# Antibody Fv design against a YCII-related domain-containing protein from Oceanospirillales

Target sequence: MRLACIFTDKIEMNEHRKMYGSDHLNYLKENNKEILIGGGFRDEVDGQFVGGMWILEVASFERATELIENDPYFVPELRSYKLKLWGKACDEPVVL

Starting Fv, with each chain numbered sequentially: VH: EVQLQQSGTVLARPGTSVKMSCKASGYTFTIFQIHWVKQRPGQGLEWIGSINPSNGDTNYKQKFKGKAKLTAVTSASTAYMEVNSLTNEDSAVYYCTRRGRGSPFGYWGQGTLVTVSA VL: DIQMTQTTSSLSASLGDRVTIGCRASQDISIFLNWYQQKPDGAVRLLIYYAKTLVSGVPSRFSGSGSGTHFSLTISNLEQEDIGTYFCHQNYSGSTTFGSGTKLEIK

Here is the predicted structure of the unmutated complex.
């Protein structure tokens, strides 16, 4: 099943990102068959991150939760998330 | 379960080097950095440095640059620290540690005791 | 460097007591203060991170508080297994330092 995960972060999360950036990138690389794409949200072009989004291909919601909560970026008091089933509107492949 | 198993006690003479190991199990070794911490007898904990096993990149506290050398062998899931030009000031327990999921140092090795004496 | 100060180097308390261990940072470190326990045999474990977040599997009698420069660890209803040395630790702004530790003994 394909899921979208929307992250919302508290301001303290930006310091956590600095500490865990390398670990987080390694985590995404090791799980890239299930975490298809991830990225950060900013309100301004050169602004600080305020959250993020993943698109996942996983067997279940439970597996998605496991992947999210095992991420070195995940701190329950600093990061919350919502999961929704998701699908492309068009069939054409996209490279970002 | 995540485990960090360290090599045994070392008795060494001044001016020599020691190389100690930290074998990781229970997780994908390349995801997390390995950190090293020094504790002299009866004293507190001091961060030495870290290594990223995926690419070999290291960071050192300034006082340990040139004194400690961190390496990793990904096929063996093992990190190493070499401490050179040993003096009495290097007599300590040395810990390897890994960050937890979203937490700081959540997993610790049992420590390696190094004793430097003439 | 950010200096971490634990002014109490040792304290002695009775089983069932409530104790509080203090830690002060030389500058504002927001919530990025962590607490470790070192058992007499040298084993180290993380108890609390980011000032107040309890690590899974750590007993709920441990709690943390504070932000900025002043932090505390509270142990309620002391048990024999709580003997050891308690270290604060900061990981703010690309640096990492430990306090000197507070040794806890049970009378």
């Amino acid at each position: 099943m394909r899921l979208a995960c929307i992250f919302t972060d508290k301001i303290e999360m930006n310091e956590h990102r600095k500490m865990y950036g390398s670990d987080h990138l390694n985590y995404l690389k090791e799980n890239n068959k299930e975490i298809l794409i991830g990225g950060g949200f900013r309100d301004e072009v050169d602004g600080q991150f305020v959250g993020g989004m993943w698109i996942l291909e996983v067997a279940s919601f439970e597996r998605a939760t496991e992947l999210i909560e095992n991420d070195p970026y995940f701190v329950p008091e600093l990061r919350s998330y919502k999961l929704k089933l998701w699908g492309k509107a068009c069939d054409e492949p996209v490279v970002l | 379960e995540v485990q960090l198993q360290q090599s045994g006690t070392v008795l060494a003479r001044p001016g020599t080097s020691v190389k100690m190991s930290c074998k990781a199990s229970g997780y994908t070794f390349t995801i997390f950095q390995i950190h090293w911490v020094k504790q002299r007898p009866g004293q507190g904990l001091e961060w030495i440095g870290s290594i990223n096993p995926s690419n070999g990149d290291t960071n050192y506290k300034q006082k340990f640059k040139g004194k400690a050398k961190l390496t990793a062998v990904t096929s063996a899931s093992t990190a190493y620290m070499e401490v050179n030009s040993l003096t009495n000031e290097d007599s300590a327990v040395y810990y390897c540690t890994r960050r937890g999921r979203g937490s700081p140092f959540g997993y610790w090795g049992q420590g390696t005791l190094v004793t430097v004496s003439a | 460097d950010i200096q971490m100060t634990q002014t109490t180097s040792s304290l002695s308390a009775s089983l069932g007591d409530r104790v509080t261990i203090g830690c002060r940072a030389s500058q504002d470190i927001s919530i990025f203060l962590n607490w470790y326990q070192q058992k007499p045999d040298g084993a180290v474990r993380l108890l609390i991170y980011y000032a107040k977040t309890l690590v899974s599997g750590v007993p709920s009698r441990f709690s943390g508080s504070g932000s900025g420069t002043h932090f505390s660890l509270t142990i309620s209803n002391l048990e024999q297994e709580d003997i050891g040395t308690y270290f604060c630790h900061q990981n703010y702004s690309g640096s990492t330092t430990f306090g000197s530790g507070t040794k806890l003994e049970i009378k």

All structures and outcomes here are computed predictions, and none was tested experimentally.

## Heavy-chain CDR3 and light-chain CDR1

Engineered into the starting design, the heavy-chain R99->L mutation was predicted to tighten binding greatly. The arginine had packed on target M19 and Y20, hydrogen-bonded to the M19 backbone and formed a salt bridge with D23. Leucine kept only the Y20 packing, and light-chain F32 and Y50 lost touch with M19, while heavy-chain Q33 gained a hydrogen bond to target D23. Burying a charge may have cost more than the salt bridge repaid, making a compact hydrophobic residue a better neighbor for Y20. This variant became the current lead.

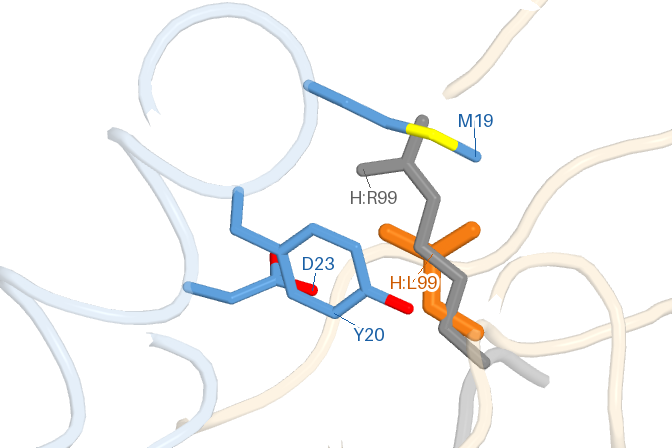
Heavy-chain R99->L beside target M19, Y20 and D23, with the old side chain in gray, the new one in orange and target residues in blue. Throughout, dashed lines are the polar contacts of just the one model drawn; the discussion ignores those that don't recur across predictions.

For light-chain S30->N, predicted binding moved in neither direction. Serine and asparagine both only grazed target E12, so this exchange of small polar residues probably had little to act on. Serine stayed.

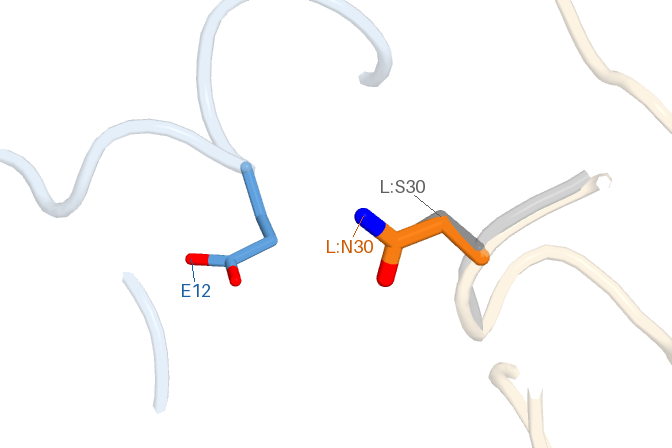
Light-chain S30->N near target E12.

The heavy-chain R101->N variant was predicted to bind about as tightly as the current lead. Arginine had packed against and hydrogen-bonded to target N70, whereas the shorter asparagine just brushed N70 and F74. Heavy-chain I31 gained packing on target N26. The N70 hydrogen bond therefore looked dispensable, although the lead kept its arginine.

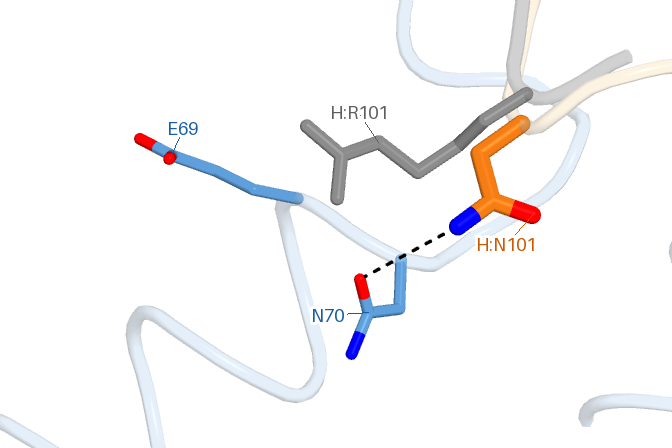
Heavy-chain R101->N with target E69 and N70.

## Heavy-chain CDR2 and light-chain CDR3

Introduced together, heavy-chain S54->R and light-chain N91->E tightened predicted binding. The serine had hydrogen-bonded to target N26. Arginine instead lay against N26 and K29 and reached E30 to form a salt bridge, at the price of sitting near the positive charge of K29. Light-chain E91 packed on target M19, as the asparagine had. The salt bridge was a plausible source of the gain, but neither mutation was tried alone, so neither could be credited. Both entered the current lead.

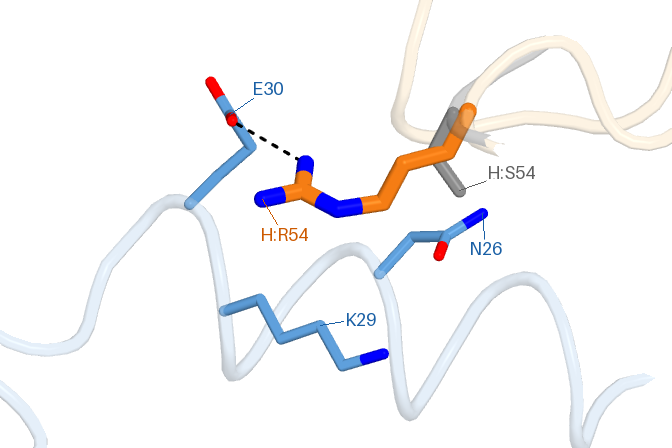
Heavy-chain S54->R with target N26, K29 and E30.

## Heavy-chain CDR3 and CDR1

With heavy-chain G100->S, computed binding stayed about level. Glycine had made no consistent contact, and serine scarcely reached target Y20. Heavy-chain R101 gained packing and a hydrogen bond at target F74, and heavy-chain I31 met N26. In exchange, heavy-chain F32 left target D23 and P72, and light-chain E91 left M19. These shifts may have cancelled out, and the mutation was not kept.

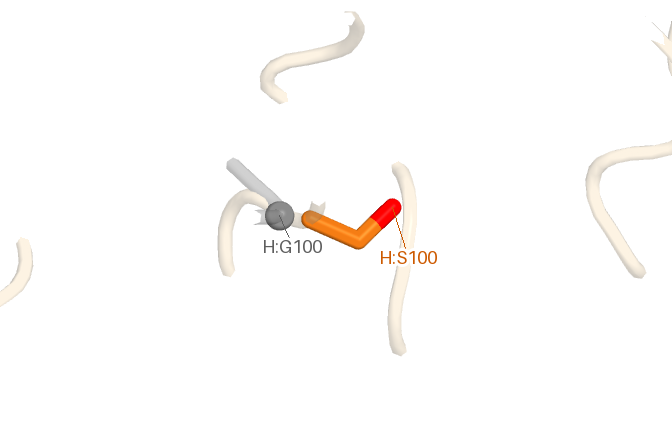
Heavy-chain G100->S, with no target residue close enough to be drawn.

The heavy-chain F32->L variant was expected to bind much like the current lead. Leucine covered the same target residues as phenylalanine, D23 and P72, and heavy-chain P104 picked up packing on Y20. A hydrophobic side chain appeared sufficient here, even without a ring. The lead retained F32.

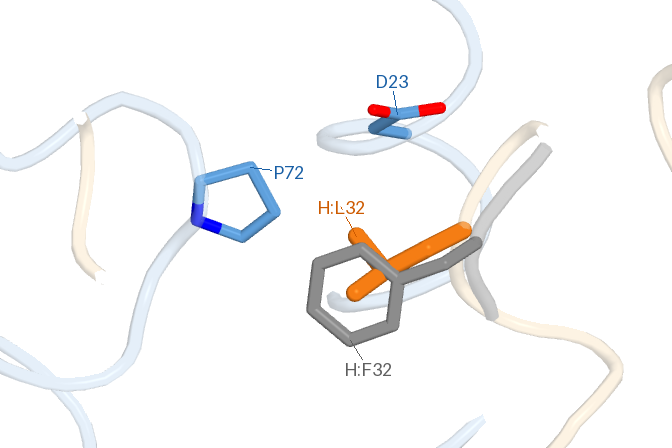
Heavy-chain F32->L against target D23 and P72.

Built into the current lead, heavy-chain P104->G was predicted to strengthen binding. Neither residue did more than skim target Y20, and the new contacts arose elsewhere. Heavy-chain S103 hydrogen-bonded to target H16, while the light-chain framework residue Y49 packed on V75 and hydrogen-bonded to E77. Replacing rigid proline with a flexible residue lacking a side chain probably let the loop and its neighbors settle closer to the target. G104 was carried forward.

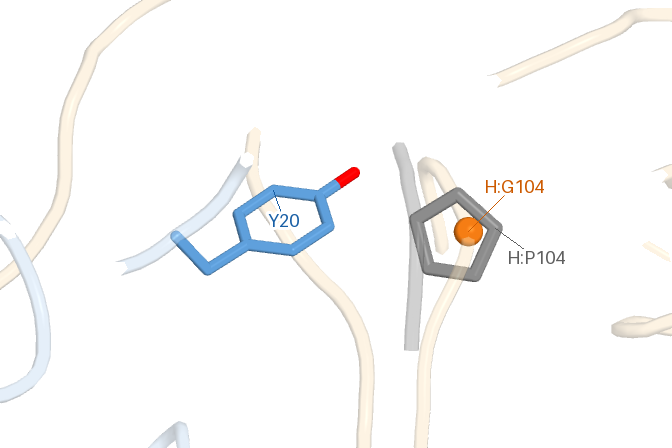
Heavy-chain P104->G near target Y20.

Heavy-chain G102->I sent predicted binding downward. The glycine had lain in light contact with target H16, P72, F74 and V75. Isoleucine packed on V75 and made backbone hydrogen bonds to H16 and Y20, and the backbones of heavy-chain G100 and S103 also bonded to Y20. However, heavy-chain Q33 shifted toward target S22, losing its hydrogen bonds to the M19 backbone and D23 along with its D23 packing. A side chain in this snug spot seemed to rearrange the interface at a net cost, so glycine stayed.

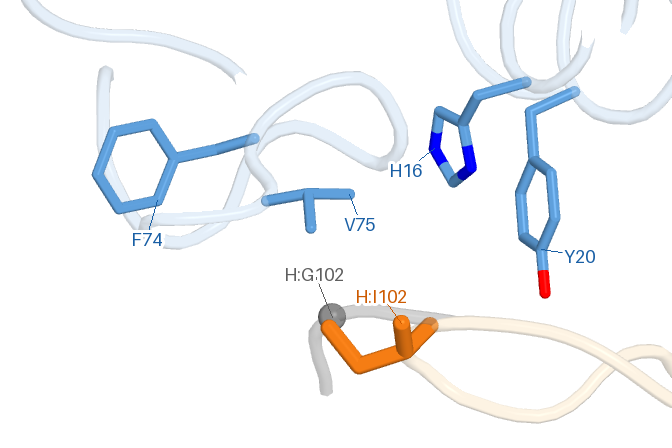
Heavy-chain G102->I among target H16, Y20, F74 and V75.

The heavy-chain G104->M variant was modelled as binding less tightly than the current lead. Where glycine had hardly met target Y20, methionine packed on M19 and bonded to Y20 through its backbone. Heavy-chain L99, R101 and S103 also added contacts. Yet heavy-chain Q33 again lost its hydrogen bonds to target M19 and D23, and heavy-chain F32 came off D23. Filling this space apparently displaced more valuable interactions, and the mutation was dropped.

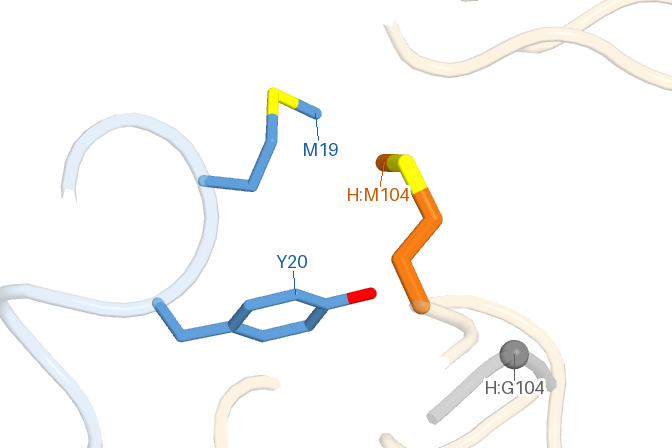
Heavy-chain G104->M with target M19 and Y20, the old binder laid onto the new pose.

Made together, heavy-chain F32->Y and G102->S were predicted to loosen binding sharply. Tyrosine packed on target D23 and P72 as phenylalanine had, and serine only brushed H16 and V75, no longer reaching P72 or F74. Heavy-chain S103 lost its hydrogen bond to target H16, light-chain Y50 its packing on H16, and light-chain Y49 its packing on V75. Those losses lay around position 102, hinting at the serine, but the added tyrosine hydroxyl could not be ruled out. Neither mutation was kept.

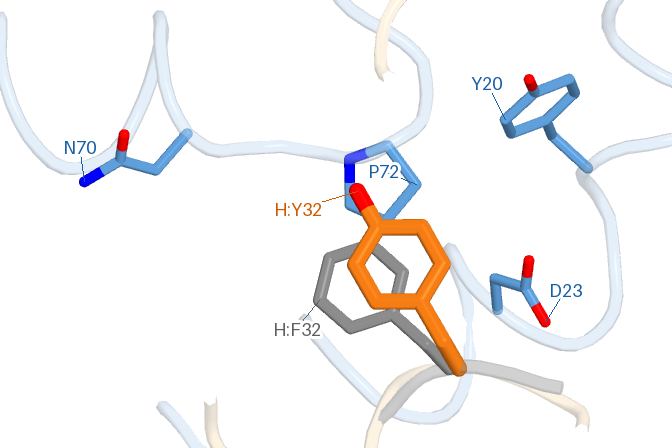
Heavy-chain F32->Y with target Y20, D23, N70 and P72.

## Light-chain CDR3 and CDR1

For light-chain Y92->W, the predicted direction of binding was flat. Tryptophan rested on target E15 just as tyrosine had, while light-chain Y49 lost its packing on V75 and light-chain E91 its packing on M19. The larger ring found no additional partner, and tyrosine remained.

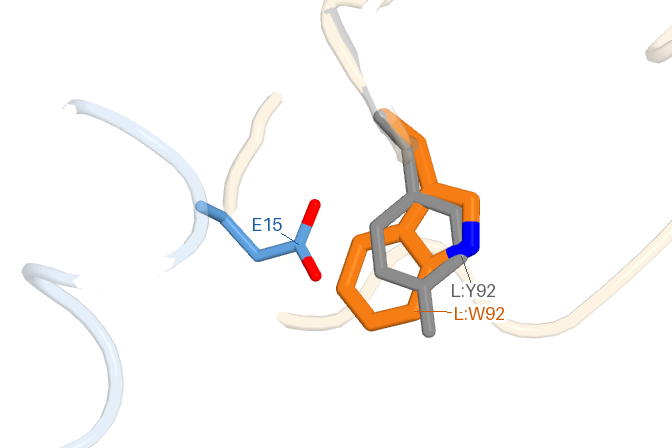
Light-chain Y92->W against target E15.

The light-chain I31->V variant was predicted to bind about as well as the current lead. One carbon shorter, valine no longer held the contact that isoleucine had made with target E12. Light-chain Y49 gained packing on target E77, and light-chain Y50 lost packing on H16. The E12 contact seemed to contribute little, and the lead was unchanged.

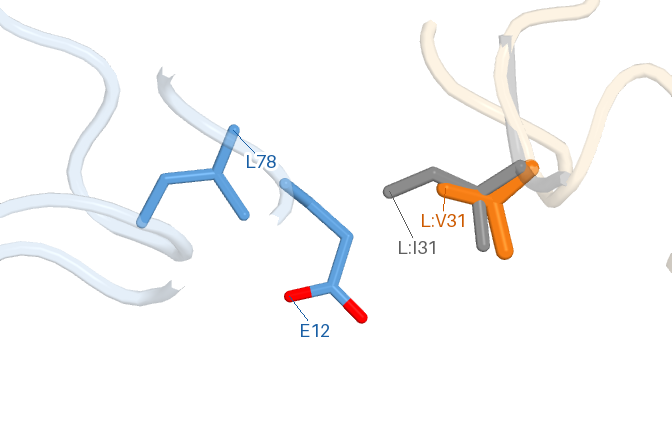
Light-chain I31->V near target E12 and L78.

Added to the current lead as a pair, light-chain S30->R and E91->D greatly weakened predicted binding. Position 30 went from grazing target E12 to grazing I11. In this lead, E91 packed on target M19 and Y20 and hydrogen-bonded to Y20, whereas aspartate kept only the M19 packing. Heavy-chain G104 gained a backbone bond to Y20 and heavy-chain Q33 met S22, but Q33 lost its M19 hydrogen bond and D23 packing, and heavy-chain L99 left target P72. Aspartate may have been too short to reach Y20, though its effect was not separated from the arginine's. Both were discarded.

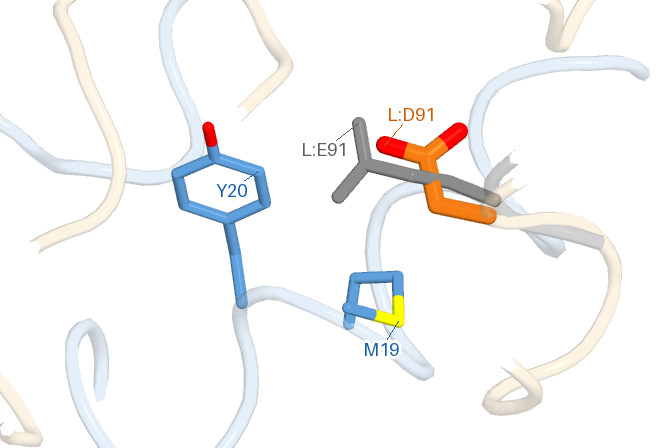
Light-chain E91->D with target M19 and Y20.

Light-chain Y92->M left computed binding roughly where it was. Methionine took over the packing on target E15. Heavy-chain F105 gained contact with target M19 as light-chain E91 lost it, and light-chain Y49 came off V75. Like the tryptophan result, this suggested that several large side chains could cover E15 equally well. The lead kept Y92.

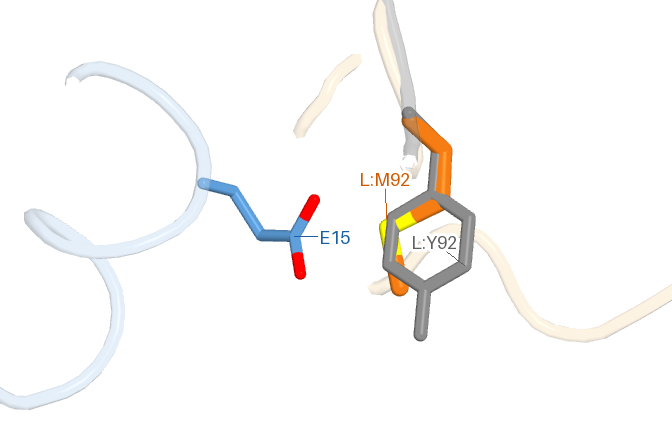
Light-chain Y92->M against target E15.

## Heavy-chain CDR1 and CDR3

The variant with heavy-chain I31->Y and G102->M was predicted to bind far less tightly than the current lead. Tyrosine preserved the packing on target Y27 and E30 and hydrogen-bonded to target N31, but the backbone bond to N26 disappeared. Methionine, replacing glycine's glancing contacts, packed on target V75 and P76 and made a backbone bond to H16. New contacts formed with target S22 and Y20, while heavy-chain T28 left E30 and heavy-chain Q33 lost its hydrogen bonds to M19 and D23. The Q33 losses echoed G102->I and suggested crowding, although either mutation could have contributed. Neither was adopted.

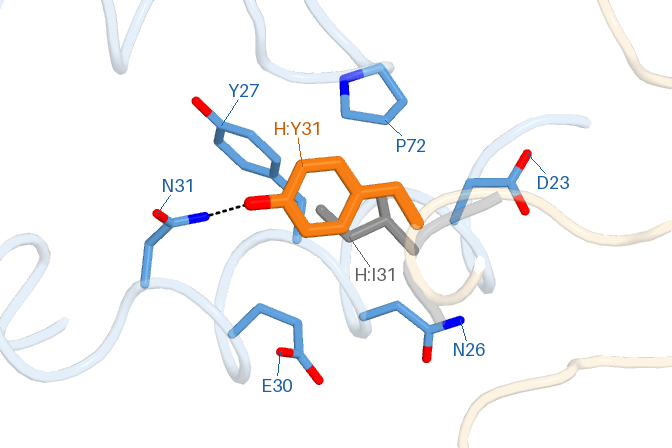
Heavy-chain I31->Y with target D23, N26, Y27, E30, N31 and P72.

## The resulting design

The best design carried heavy-chain S54->R, R99->L and P104->G with light-chain N91->E. It was predicted to bind far more tightly than the starting Fv, with a confidently modelled interface.

Its sequence: VH: EVQLQQSGTVLARPGTSVKMSCKASGYTFTIFQIHWVKQRPGQGLEWIGSINPRNGDTNYKQKFKGKAKLTAVTSASTAYMEVNSLTNEDSAVYYCTRLGRGSGFGYWGQGTLVTVSA VL: DIQMTQTTSSLSASLGDRVTIGCRASQDISIFLNWYQQKPDGAVRLLIYYAKTLVSGVPSRFSGSGSGTHFSLTISNLEQEDIGTYFCHQEYSGSTTFGSGTKLEIK

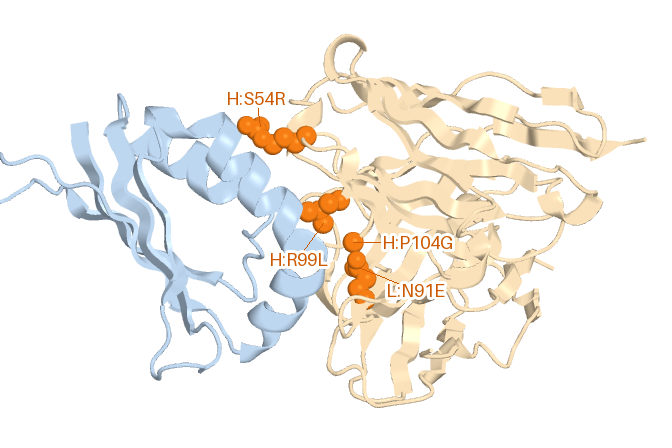
The whole final complex, with the target in pale blue, the binder in pale orange and side chains that differ from the start as orange spheres.

## What this target wants from a binder

The predictions favored an interface centered on target M19, Y20 and D23. There, heavy-chain 99 did much better as hydrophobic leucine than as arginine, and heavy-chain Q33 supplied hydrogen bonds that were lost in most of the weaker variants. Heavy-chain 32 accepted phenylalanine or leucine over target D23 and P72. Long charged residues at heavy-chain 54 and light-chain 91 were favored as a pair, with arginine reaching target E30 and glutamate reaching Y20.

The models preferred glycine at heavy-chain 102 and 104, an arrangement in which heavy-chain S103 and light-chain Y49 and Y50 engaged target H16, V75 and E77. Heavy-chain 100 and 101 and light-chain 30, 31 and 92 tolerated the single mutations tried, without a clear gain.

The predictions argued against any of the side chains tried at heavy-chain 102, against proline or methionine at 104 and, less certainly, against shortening light-chain E91. Above all, they disfavored adding bulk for new contacts when it pulled heavy-chain Q33 away from target M19 and D23.